An arginine, the next-to-last residue of its chain, stood out among the aromatic and aliphatic side chains on the strands of the target, a PepSY domain-containing protein from a Candidatus Bathyarchaeota archaeon.

Target sequence: MSVPYGRYEEAYKAIHSALSNISAPPPGKKVTKLEFSWNVDGSVHTIKFYEGTELLFTLTFDWNVDGTLKNVVRS

The starting design was a helical minibinder of 80 residues: SEEEDVKAFMKENGLEEKIKKLPPELQEKVREKVKEMWILVGGKGKSAEEKKAGAKEFGKKLDSSKDPELINAFIFLFIQ

Structure prediction before any mutation:
């Protein structure tokens, strides 16, 4: 059976069991390189996490106008 | 204060609710990692150079080869 199909509450109820199965990074994968991109003002835009040449996941940073951190999203 | 700003960030993004869904032994570790991220990456009044240095330091602290369960739990907080 697949994991819950599009209900956020259903997906979150499964998270405890899924943490042992979370594949970010995938099982057997290790982060060996980080790649940064920057906004014009010097703040971080993204951090990409790699194993060798394989992209494992990306963190994207969203900033408030006053320079404080608003949000971070994993993709 | 940083403490108040970190708490506001966590509340606005619903992070405490997600942290409570984690295994108990990871909850405090994940809170510490969120605070480290906020301090190193965020914050008012930092120069461009300071922001870059903090982001690089935070990235190194997220090295999943040292504590993959913590890293996976941390990343869970930011799943949409």
């Amino acid at each position: 059976m697949s994991v819950p199909y599009g209900r956020y509450e259903e997906a979150y109820k499964a998270i405890h069991s899924a943490l042992s199965n979370i594949s970010a990074p995938p099982p057997g994968k290790k982060v060996t390189k980080l790649e940064f991109s920057w906004n014009v003002d010097g703040s971080v835009h993204t951090i990409k996490f790699y194993e060798g040449t394989e992209l494992l996941f990306t963190l994207t940073f969203d900033w408030n106008v006053d320079g404080t951190l608003k949000n971070v999203v994993r993709s | 204060s940083e403490e108040e700003d970190v708490k506001a960030f966590m509340k606005e993004n619903g992070l405490e609710e997600k942290i409570k869904k984690l295994p108990p032994e990871l909850q405090e570790k994940v809170r510490e990692k969120v605070k480290e991220m906020w301090i190193l990456v965020g914050g008012k009044g930092k120069s461009a150079e300071e922001k870059k240095a903090g982001a690089k330091e935070f990235g190194k602290k997220l090295d999943s080869s040292k504590d993959p369960e913590l890293i996976n739990a941390f990343i869970f907080l930011f799943i949409q």

All structures and binding effects described here were computed, and experiments would be needed to confirm them. Each variant was made from, and compared with, the best design so far, called the template.

The first variant carried D63L in the binder's fourth helix. The starting design had no reliable placement on the target, so Asp63 had no assignable partners. The variant was inferior by the score. It could not be placed either, leaving no contacts to explain the result.

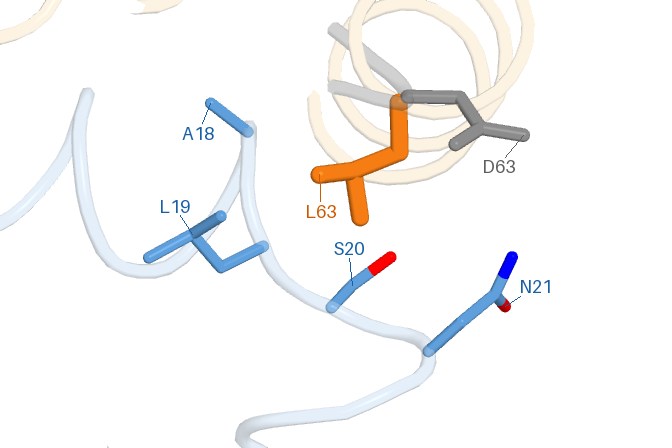
D63L is overlaid near target Leu19 and Ser20, with the old side chain gray, the new one orange and target residues blue. Each close-up shows one of several predicted models, with close polar atoms joined by dashes; only those that persist from model to model count as bonds in the text.

K51Y/D63I replaced two charged residues of that helix, both without known partners, with an aromatic and a branched side chain. The pair was predicted to diminish binding. The binder's position stayed uncertain, and the two effects could not be separated.

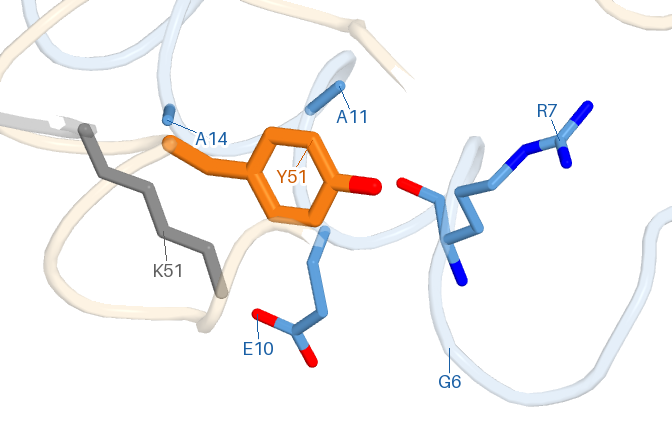
K51Y is overlaid near target Arg7 and Glu10.

In the fifth helix, F78I exchanged the ring of Phe78, whose contacts were likewise undefined, for a smaller side chain. This variant was inferior by the score, and no dependable complex emerged to show why.

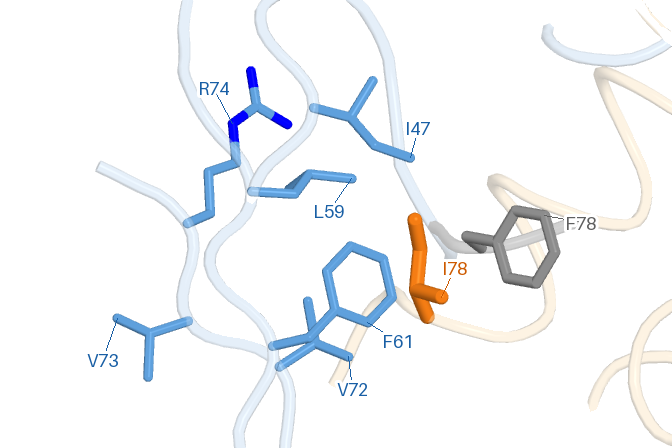
F78I is shown with target Leu59, Phe61 and Val72.

K52E reversed a fourth-helix charge, again with no established partner for the old residue. It was predicted to diminish binding. The docking remained unresolved, and the starting design stayed the template.

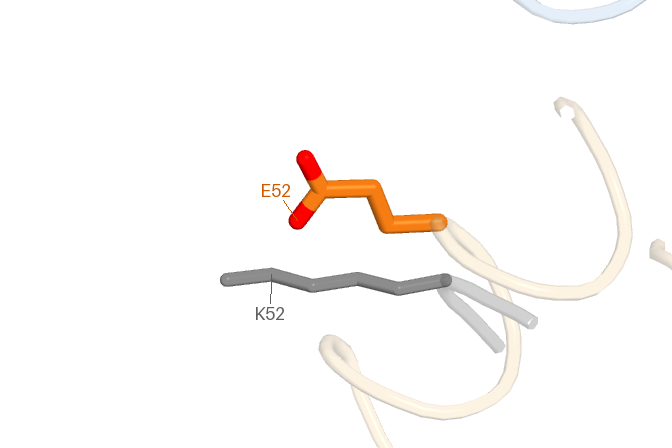
K52E is overlaid with no target residue close enough to draw.

F76N put a small polar amide in place of fifth-helix Phe76, whose contacts were unknown. It was predicted to boost binding greatly and was carried forward. The binder now had a well-defined position, with Asn76 hydrogen-bonded to target Arg74. An amide oxygen can accept a hydrogen bond from arginine, which probably suited this spot, although removing the bulky ring may also have let the helix settle.

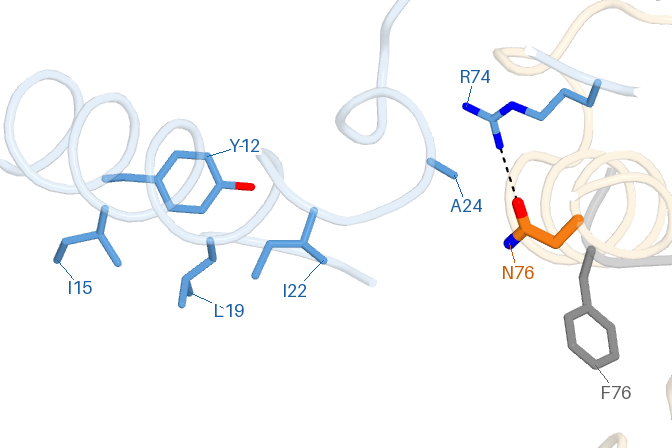
F76N is shown with target Ile22, Ala24 and Arg74.

D63L was then made on the Asn76 template, where Asp63 had no consistent contact with the target. The variant was far inferior by the score and lost its defined placement. No broken interface contact accounted for this; an indirect effect of changing the helix's surface charge was one possibility.

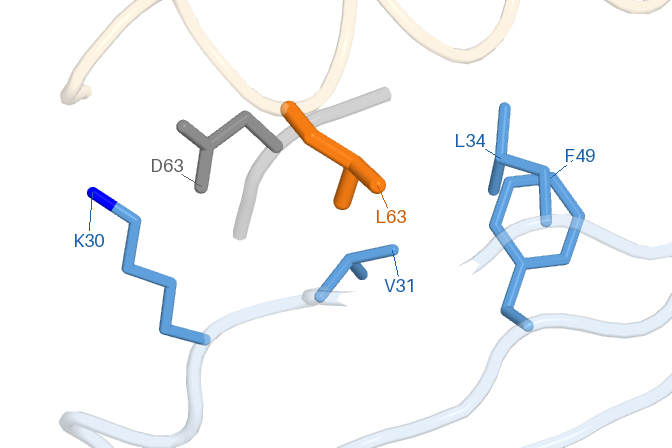
D63L is overlaid near target Val31, Leu34 and Phe49.

K51R kept the positive charge of binder Lys51, which formed a salt bridge with target Asp41, hydrogen-bonded to its backbone and rested against Gly42 and Ser43 in the same loop. The mutation was predicted to diminish binding. Arg51 retained the salt bridge and packing, but its hydrogen bond went to the backbone of target Gly67 instead. Charge alone thus seemed insufficient: lysine's compact tip may have fitted the Asp41 loop better.

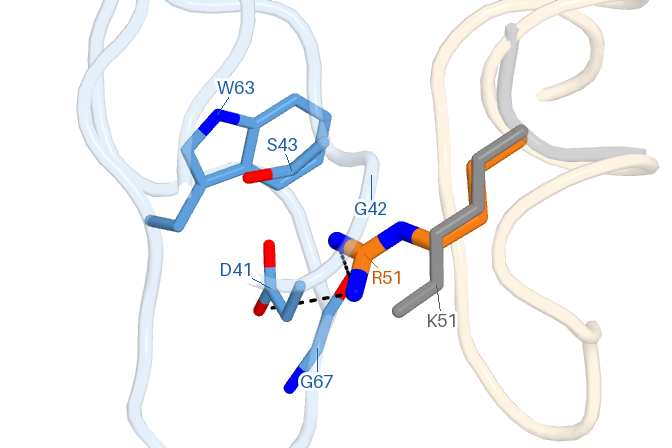
K51R is shown with target Asp41, Gly42, Ser43 and Gly67.

N13E altered the first helix, where Asn13 hydrogen-bonded to the backbone of target Lys70. The result was far inferior by the score, with no trustworthy arrangement of the two chains. Glutamate is longer and, when charged, cannot donate a side-chain hydrogen bond, so it plausibly failed to replace the amide against that strand.

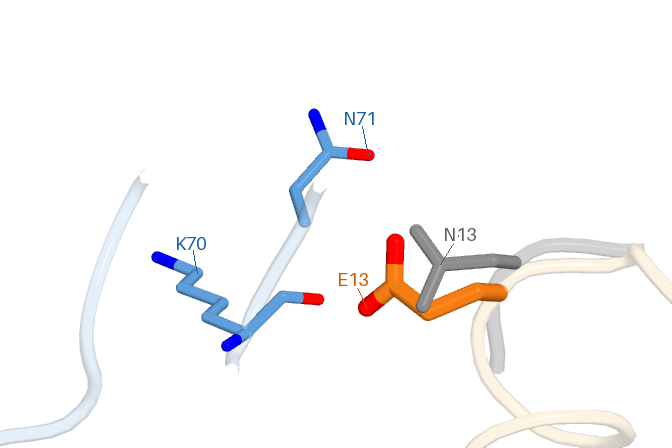
N13E is overlaid near target Lys70 and Asn71.

N13F/K56S changed the same hydrogen-bonding asparagine together with binder Lys56, which lay against target Phe36 and Trp38. The combination was predicted to diminish binding sharply, and the new contacts could not be assigned. Phenylalanine lacks the amide, and serine lacks lysine's long hydrocarbon stem for covering aromatic rings. Either loss could have been responsible.

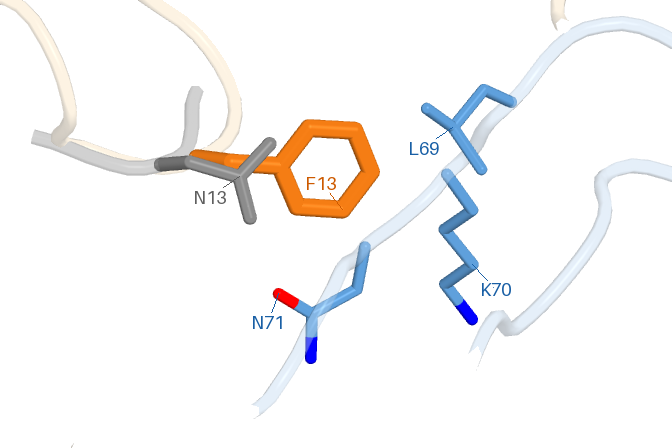
N13F is overlaid near target Leu69, Lys70 and Asn71.

W38Y reduced the size of the binder's own Trp38, a third-helix residue that leaned on target Thr68 and Leu69. The variant was superior by the score and became the template. Tyr38 kept only the Leu69 contact, but binder Asn13 now reached target Asn71, and binder Met37 met target Phe61. The smaller ring may have allowed neighboring parts of the binder to sit closer.

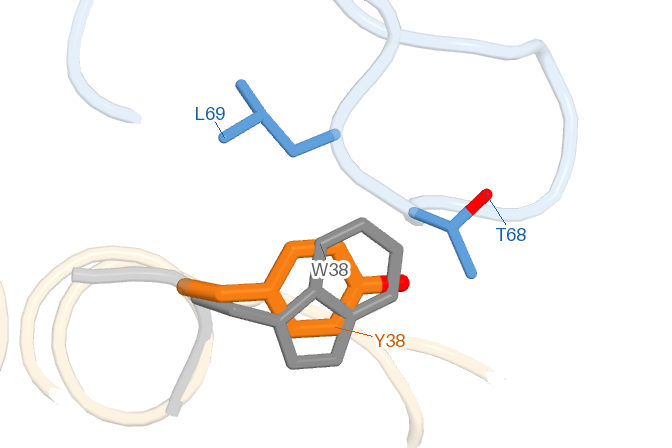
W38Y is shown with target Thr68 and Leu69.

D5E/D63L lengthened first-helix Asp5, which had no persistent target partner, and replaced Asp63, which now grazed target Val31. It was predicted to diminish binding strongly. The complex became uncertain, a result that the sparse original contacts did not explain.

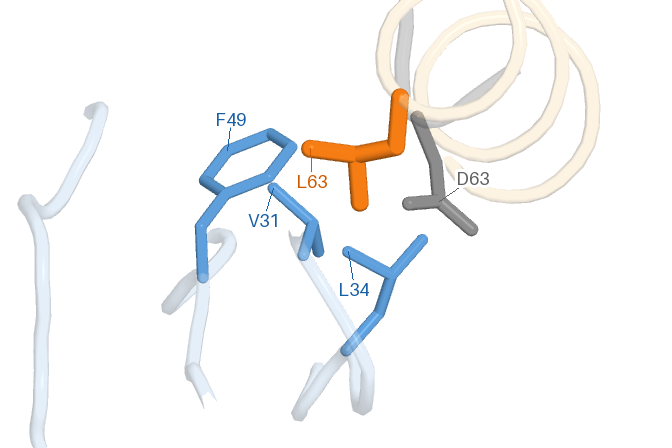
D63L is overlaid beside target Val31, Leu34 and Phe49.

D63L alone, on the same template, changed only the residue that brushed target Val31. It too was far inferior by the score and could not be reliably positioned. The leucine was therefore enough to cause a large setback in this sequence, without D5E.

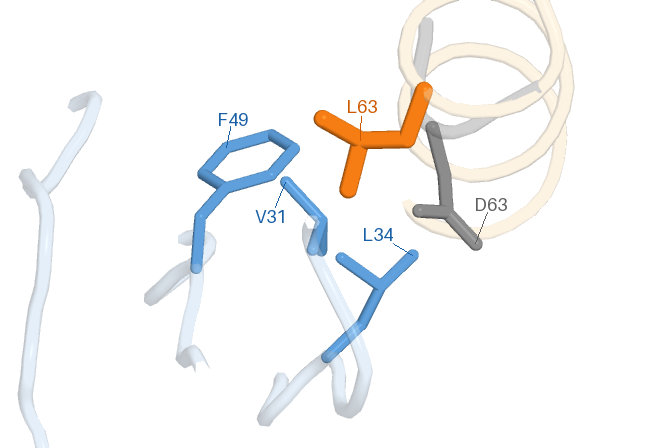
Target Val31, Leu34 and Phe49 accompany an overlay of D63L.

I75V/F78L trimmed two fifth-helix residues. Ile75 touched target Phe57, while Phe78 lay along target Val72, Val73 and Arg74 and shared a backbone hydrogen bond with the arginine. The pair was predicted to diminish binding. Val75 kept Phe57 and also touched Arg74; Leu78 kept the backbone bond but packed only against Val72. Reduced coverage of the target's last strand was a likely cost, though neither mutation was tested alone.

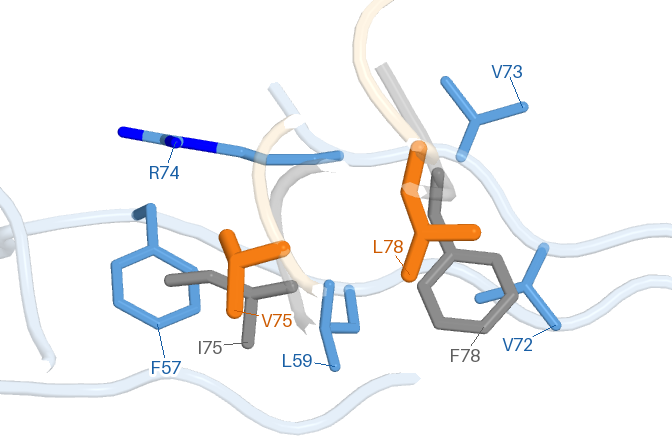
I75V/F78L is shown with target Phe57, Val72, Val73 and Arg74.

K44N/F58M changed binder Lys44, a loop residue resting on target Thr68, and fourth-helix Phe58, which only skimmed target Ile47 and Leu59. By the score it was far inferior, and no clear binding arrangement remained. The shorter asparagine might have lost the loop contact, or methionine might have disturbed the binder's internal packing.

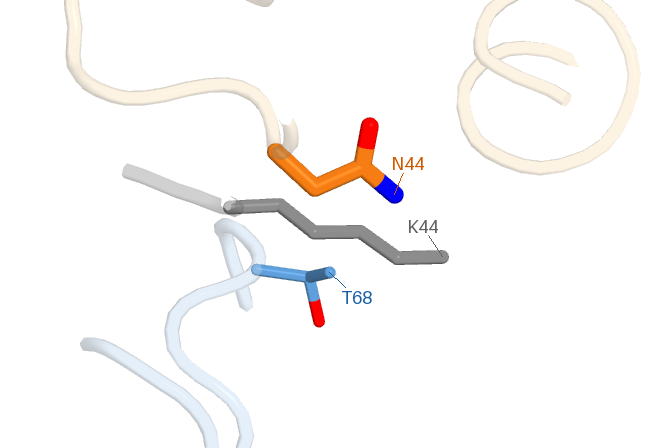
K44N is overlaid near target Thr68.

K60D/D63L altered two residues about a turn apart on the fourth helix. Lys60 made marginal contact with target Leu34, as Asp63 did with target Val31. The pair was predicted to boost binding, and both mutations entered the template. Asp60 still only grazed Leu34, but Leu63 now packed against Val31, and binder Ile75 gained target Leu59.

Because D63L alone had fared badly on the same template, K60D made the difference when leucine was present. Perhaps Asp60 restored a negative charge needed on this lysine-rich helix, freeing position 63 to make a hydrophobic contact. K60D was not tested by itself, so the leucine's own contribution remained uncertain.

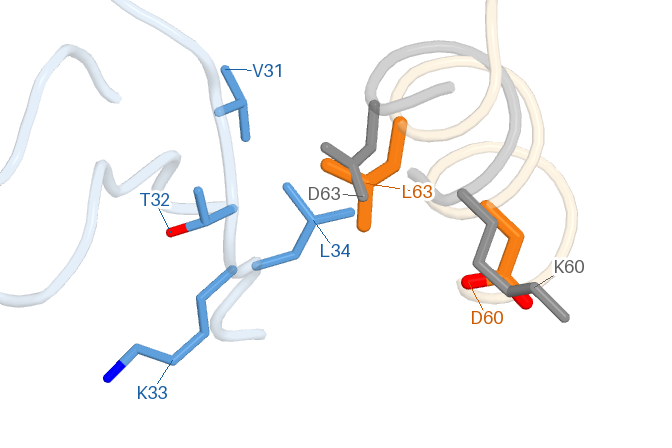
K60D/D63L is shown with target Val31, Thr32, Lys33 and Leu34.

F9W enlarged first-helix Phe9, which sat against target Leu69 and Lys70. Predicted binding was essentially unchanged, and the template kept phenylalanine. Trp9 preserved both contacts, hydrogen-bonded to the backbone of those residues and reached target Val72, while binder Phe78 gained target Leu59. The additions brought no clear benefit, possibly because accommodating the larger ring carried an offsetting cost.

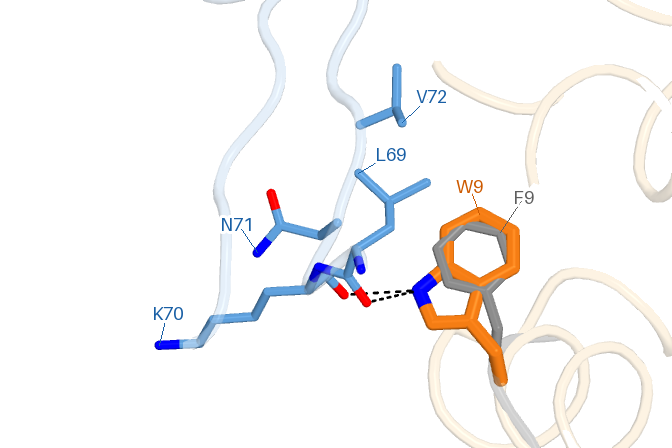
F9W is overlaid near target Leu69, Lys70 and Val72.

K51Q/K56D neutralized binder Lys51, the partner of target Asp41, and reversed the charge of binder Lys56, which covered target Phe36 and Trp38. This variant was far inferior by the score and had no dependable placement. Glutamine cannot form a salt bridge, and a short carboxylate is a poor match for aromatic faces, so either mutation or both could have contributed.

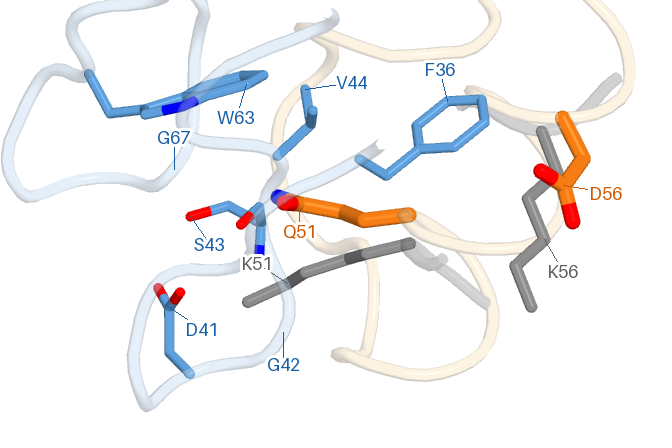
K51Q/K56D is overlaid near target Phe36, Asp41 and Gly42.

The best design overall was the K60D/D63L variant, which carried W38Y/K60D/D63L/F76N relative to the start. It was far superior to the starting design by the score, and its interface was predicted with confidence.

Final sequence: SEEEDVKAFMKENGLEEKIKKLPPELQEKVREKVKEMYILVGGKGKSAEEKKAGAKEFGDKLLSSKDPELINAFINLFIQ

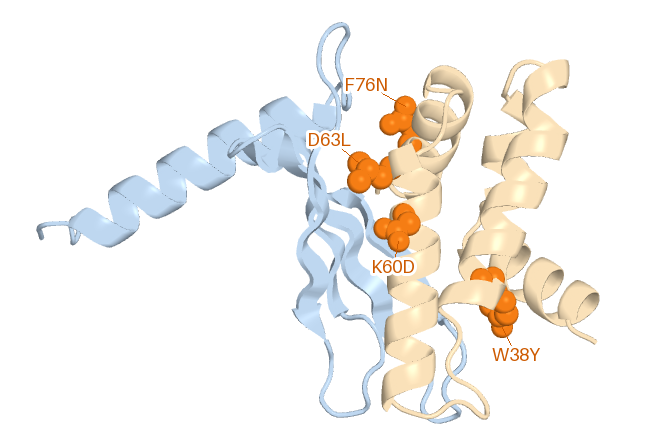
The final complex is shown with the target pale blue, the binder pale orange and the side chains that differ from the start as orange spheres.

Taken together, the predictions favored a binder that covered the target's hydrophobic strands and placed well-fitted polar groups around them. At the target's last strand, they favored small amides at binder positions 76 and 13, bonding to Arg74 and the Lys70 backbone respectively, with binder Phe78 and Ile75 supplying bulky hydrophobic packing. At the target's Asp41 loop they preferred lysine at binder position 51, while the long side chain of binder Lys56 lay over target Phe36 and Trp38. Beside target Leu69, tyrosine was preferred to tryptophan at binder position 38, and either phenylalanine or tryptophan served at position 9. Binder Leu63 against target Val31 was favored only in the company of Asp60.

The predictions argued against phenylalanine at binder position 76, glutamate at 13, arginine at 51, and a hydrophobic residue at 63 while Lys60 remained. They also disfavored shrinking positions 75 and 78 together, and the paired mutations that removed binder Lys44 or Lys56.